How does a small protein cover a surface where oily side chains lie among charges of both signs? That is the problem posed by this site on a bacterial DUF4935 domain-containing protein, whose helices display aromatic rings and leucines alongside aspartates, glutamates and lysines.

The target sequence is: MTRIICDTMIWYELSKNTIQVPDPNQYTLVCTKLSLMELAFSPNNLIKLAEVQAAIREIVKVKPQIILHYPWDHATSLIDKDFESAFKIEEDFTMGFLRVLLNHPKEGLISNSFKDKLENIASIRRKNFGEWAHFLNDLNNLDNDVKRALKKYSDATRHLLDFKKWFIHKLNERELGTYSVDTFPWEQFEFYTSIGASYMRKMMFSRMKADGNDENDLRNMIYAQPGDKYWTLEKRWNNLAKEAKMTKYLYQHNE

The starting design is a helical minibinder of 87 residues: MLTSKEVLETLKSLEKQTSDKEFLGNAEMVLEYMAVAEKYLKENGFKSILKFPIFVIRRRIEDVKKVNPKVAEELKKKLDKIMKKYF

Every gain, loss and tie described here, like every structure, is estimated by computation rather than measured. Each round makes one or two mutations in the incumbent, the best design so far, and compares the variant with it. Mutations always refer to the binder.

Q: Round 1 combines S4F and I49F. Ser4, in binder helix 1, rests against target Asp143, while Ile49, in helix 3, lies against target Glu131 and Trp132. How do two phenylalanines fare?

A: The variant underperforms in silico, so the starting design stays. No reliable binding arrangement emerges. The rigid rings may be hard to accommodate beside acidic residues, but neither mutation can be blamed alone.

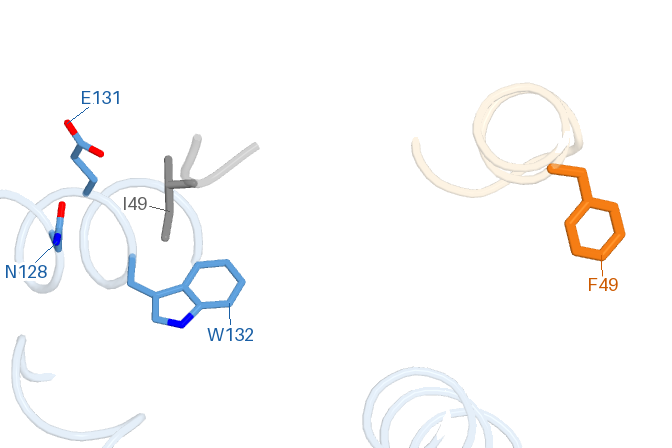
I49F is overlaid on the earlier design's pose, with the old side chain gray, the new one orange, and target Asn128, Glu131 and Trp132 blue. Each close-up shows one of several predicted models, with close polar atoms joined by dashes; the description keeps to bonds found in a majority of the models.

Q: Round 2 pairs Y40E with I49G. Tyr40, in binder helix 2, leans on target His134, and Ile49 still meets target Glu131 and Trp132. What happens when both shrink?

A: The pair comes out far ahead in the prediction and is carried forward. Glu40 hydrogen-bonds to target His134 and touches Phe135, despite sitting near the like charge of Asp138. The Gly49 backbone hydrogen-bonds to target Glu131. Binder Phe46 settles against target Glu131 and His134, and binder Tyr33 reaches Phe135, although binder Lys47 loses its salt bridge. Removing bulk plausibly lets this region seat more closely, with the credit belonging to the pair.

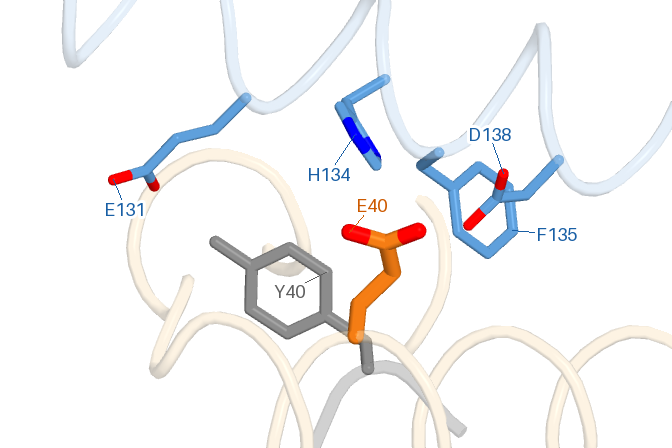
Y40E is shown with target Glu131, His134, Phe135 and Asp138.

Q: Round 3 makes S48Q and F52T in helix 3. Ser48 hydrogen-bonds to target Asn128 and Glu131, and Phe52 nestles against target Phe163 and Trp166. What is the result?

A: The change is computed to be strongly unfavorable, and the incumbent stands. The binder can no longer be placed with confidence. Threonine probably cannot replace a ring among aromatic neighbors, though the longer glutamine could also interfere.

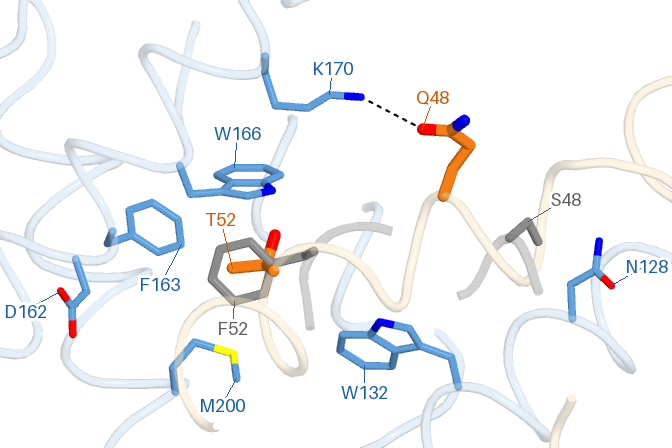
F52T and S48Q appear with target residues including Asn128, Phe163 and Trp166.

Q: Round 4 tries L8F alone. Leu8, in helix 1, contacts target Asp145 and Val146. How does one hydrophobic residue compare with another?

A: Phenylalanine comes out far behind in the prediction, so leucine stays. There is no dependable model of the complex to inspect, but shape is a likely cause, since a broad, flat ring may not fit where a branched chain does.

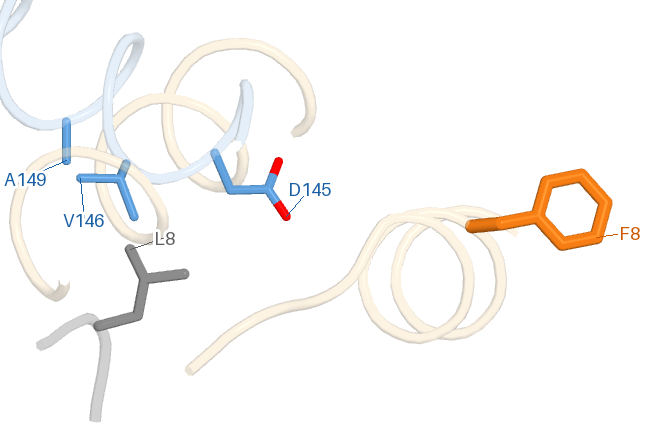
L8F is laid onto the earlier pose beside target Asp145, Val146 and Ala149.

Q: Round 5 brings Y33L in helix 2 and P53Y in helix 3. Both original residues touch target Phe135, and Tyr33 also meets target Leu139. What comes of moving the tyrosine between helices?

A: This variant underperforms badly in silico and is dropped. Its position on the target is uncertain. Removing one ring and adding another may spoil the fit around target Phe135, and replacing proline may alter the local backbone.

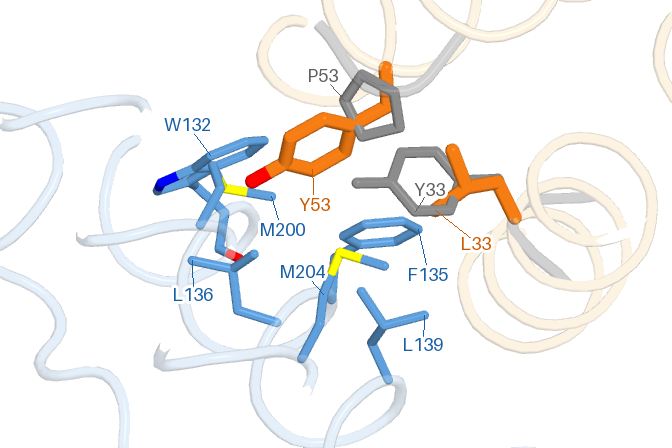
P53Y and Y33L are superimposed on the earlier pose near target Trp132, Phe135 and Leu139.

Q: Round 6 tests S4Q. In the incumbent, Ser4 touches target Asp143 and hydrogen-bonds to it. What does a longer polar side chain do?

A: It outperforms the incumbent in silico and is kept. Gln4 hydrogen-bonds to the backbone of target Asp143 and extends its packing to Leu142 and Val146. The extra reach probably lets it cover nonpolar surface while its amide keeps a polar partner.

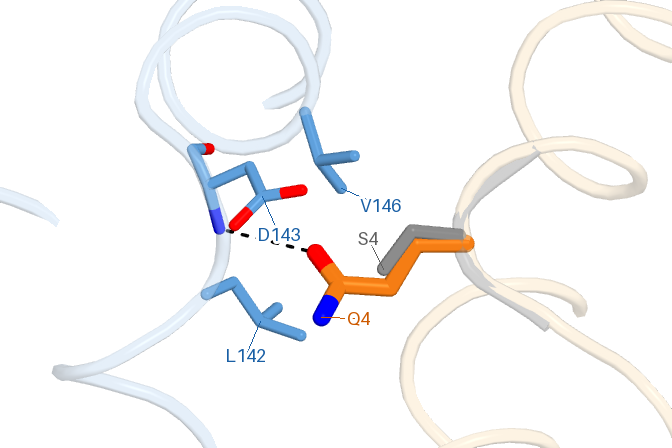
S4Q is shown beside target Leu142, Asp143 and Val146.

Q: Round 7 introduces K51I and D63W in helix 3. Lys51 only grazes target Trp166, as Asp63 does target Lys165. How do hydrophobic replacements fare?

A: Together they fall far behind in the prediction, and neither is retained. No convincing complex forms in the model, and the faint original contacts do not explain so large a loss.

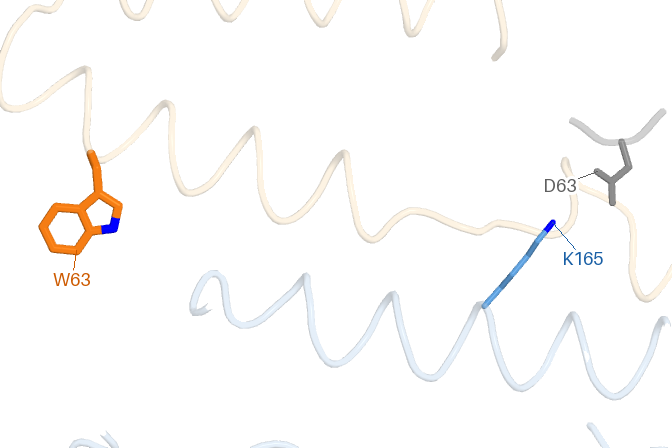
D63W is overlaid on the earlier pose next to target Lys165.

Q: Round 8 combines E15K and F46Y. Glu15, in helix 1, forms a salt bridge with target Lys152 and a hydrogen bond with Tyr153. Binder Phe46, in a loop, rests on target Glu131 and His134. What follows?

A: The combination is computed to be highly unfavorable, leaving the incumbent in place. The variant finds no trustworthy placement. Turning attraction to target Lys152 into repulsion is a plausible cause, although the added tyrosine hydroxyl cannot be ruled out.

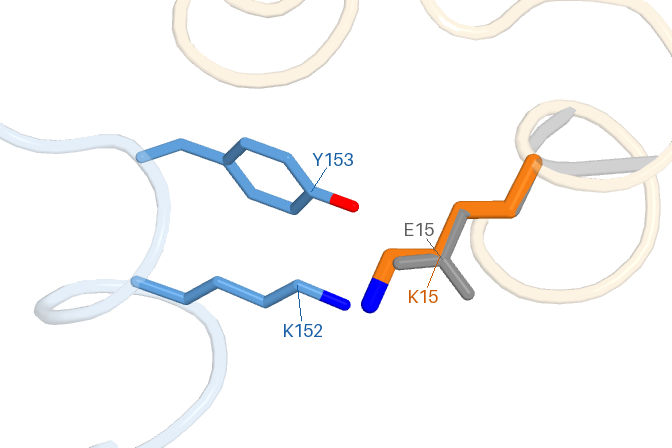
E15K is laid onto the earlier pose with target Lys152 and Tyr153.

Q: Round 9 makes E40V and K51R. Glu40 hydrogen-bonds to target His134, touches Phe135 and lies near Asp138, while binder Lys51 brushes target Trp166. Where does the pair rank?

A: It comes out about level in the prediction, so the incumbent remains. Val40 still touches target His134, which gains a hydrogen bond from binder Asn44, and Arg51 approaches the like charge of target Lys170. Glutamate thus seems dispensable at position 40, perhaps because the replacement bond and reduced acid repulsion offset its loss.

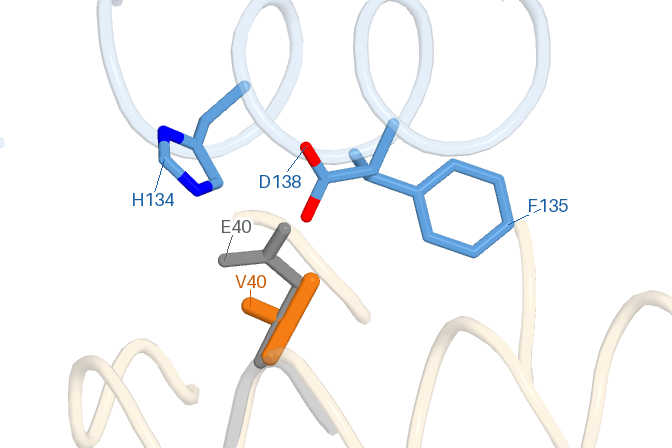
E40V appears with target His134, Phe135 and Asp138.

Q: Round 10 tries V56E. Val56, in helix 3, sits against target Asp162. How does glutamate do there?

A: It underperforms by a wide margin in silico, and valine stays. Glu56 puts a negative charge beside target Asp162, while binder Met29 and Arg60 lose their packing against target Met204 and Arg158, respectively. Repulsion between the acids probably unsettles the surrounding interface.

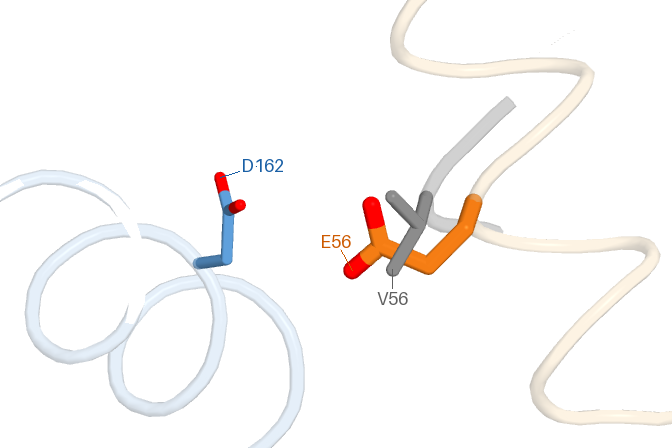
V56E is shown with target Asp162.

Q: Round 11 pairs E28L and E32V in helix 2. Glu28 contacts target Ala149 and Leu150, and Glu32 contacts target Leu142, Val146 and Leu150. What is the effect of removing both charges?

A: The pair is computed to be favorable and joins the incumbent. Leu28 keeps both target partners, whereas Val32 keeps only Leu150, and binder Val36 loses touch with target Leu139 and Leu142. The benefit therefore probably lies in better matched chemistry: nonpolar side chains cover this oily patch without the cost of stripping water from carboxylates. Their separate contributions are unknown.

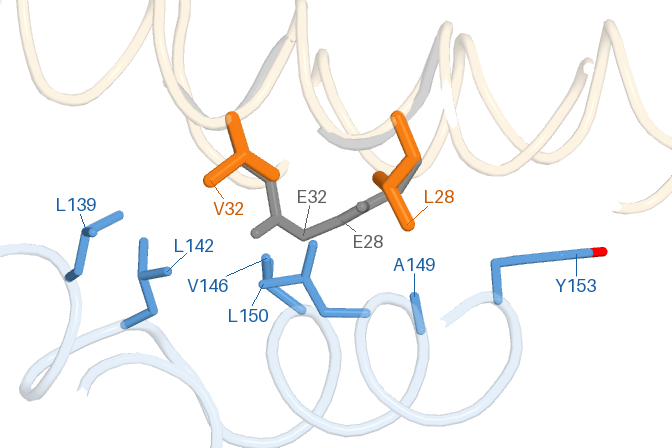
E28L and E32V are drawn with target residues including Leu142, Val146, Ala149 and Leu150.

Q: Round 12 tests L28K. Leu28 now lies against target Ala149 and Leu150. How does lysine's long, charged side chain compare?

A: Lysine lands far behind in the prediction, so Leu28 is retained. Lys28 leaves both partners for target Tyr153, which loses its contact with binder Leu11. Together with the previous round, this suggests that the patch prefers a nonpolar residue to a charge of either sign.

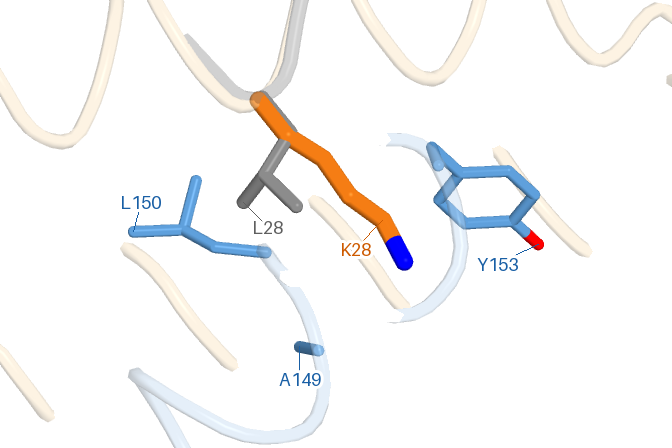
L28K appears beside target Ala149, Leu150 and Tyr153.

Q: Round 13 reverses two charges in helix 3 with K51E and R59D. Lys51 scarcely reaches target Trp166, and Arg59 has no consistent target partner. Does the ranking move?

A: The reversals are computed to be roughly neutral and are not adopted. Glu51 touches target Trp166 and forms a salt bridge with Lys170, while Asp59 pairs with target Arg158 and Lys165. However, the new acids also approach target Glu173 and Asp162, respectively, so attraction and repulsion may cancel.

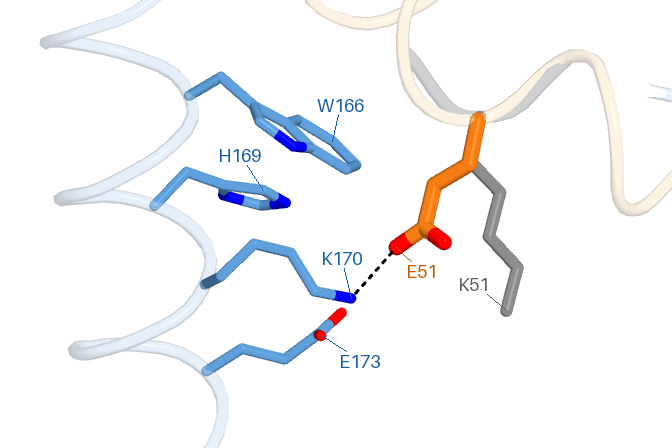
K51E is shown with target Trp166, His169, Lys170 and Glu173.

Q: Round 14 combines Q4R and K51R. Gln4 covers target Leu142, Asp143 and Val146 and bonds to the Asp143 backbone, while binder Lys51 skims target Trp166. What do two arginines bring?

A: They roughly match the incumbent in silico, so it stays. Arg4 forms salt bridges with target Asp143 and Asp145 but gives up the backbone bond and the Leu142 contact. Arg51 pairs with target Glu173 while lying near the positive Lys170. The new attractions appear only to balance their costs.

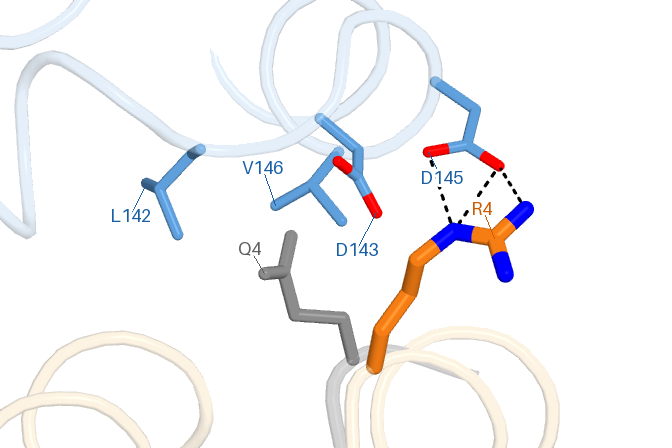
Q4R is drawn with target Leu142, Asp143, Asp145 and Val146.

Q: Round 15 makes M29I and R58K. Met29, in helix 2, meets target Met204, whereas Arg58, in helix 3, makes no lasting target contact. How does this variant fare?

A: The prediction is close to a tie, and the incumbent is unchanged. Ile29 lightly touches target Leu150, Ser154 and Met204, Lys58 remains unengaged, and binder Arg60 gains a hydrogen bond to the backbone of target Arg158. Preserving each side chain's chemical character may be enough here.

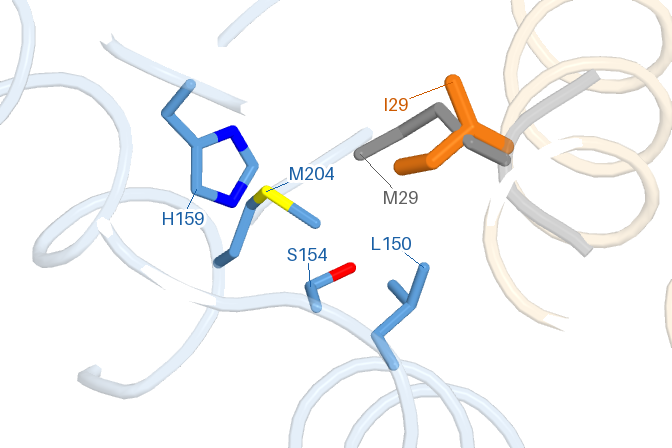
M29I appears with target Leu150, Ser154, His159 and Met204.

Q: Round 16 tries S48A. Ser48 hydrogen-bonds to target Asn128 and Glu131 through its side chain, and to Glu131 through its backbone. What happens without the hydroxyl?

A: Alanine performs about equally in silico, and serine stays. Only the backbone bond survives, suggesting that the hydroxyl adds little. The loss in round 3 therefore more likely reflects F52T or glutamine's bulk than the missing serine bonds.

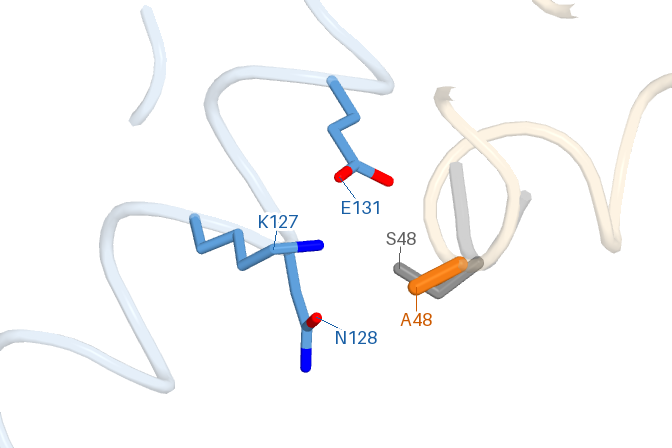
S48A is shown near target Lys127, Asn128 and Glu131.

The best design overall is the incumbent from round 11, carrying S4Q, E28L, E32V, Y40E and I49G. It comes out far ahead of the start in the prediction, with a confidently modelled interface.

Its sequence is: MLTQKEVLETLKSLEKQTSDKEFLGNALMVLVYMAVAEKELKENGFKSGLKFPIFVIRRRIEDVKKVNPKVAEELKKKLDKIMKKYF

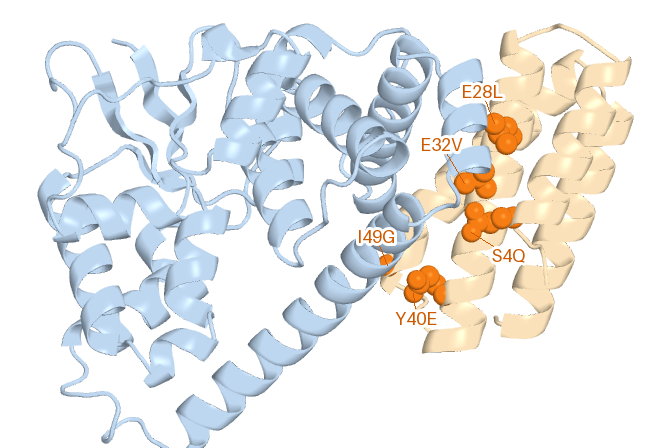
The final complex shows the target in pale blue and the binder in pale orange, with side chains that differ from the start as orange spheres.

For this target, the predictions favor closely fitted nonpolar side chains: binder Leu8 against target Val146, Leu28 and Val32 over target Leu150, Tyr33 and Pro53 around target Phe135, and the rings of Phe52 and Phe55 against target Trp166. Polar support comes from binder Gln4 reaching the target Asp143 backbone and Glu15 facing target Lys152 and Tyr153. Near target Glu131 and His134, they favor glycine at binder position 49 together with something smaller than tyrosine at 40. Several of these preferences rest on paired mutations or modelled contacts alone.

The predictions disfavor phenylalanine at binder position 8, a charge at 28 and an acid at 56, as well as the hydrophobic pair tried at 51 and 63. Extra salt bridges from positions 4, 51 and 59 bring no clear computed gain, so a new charge is best weighed against all its neighbors and the contacts it replaces.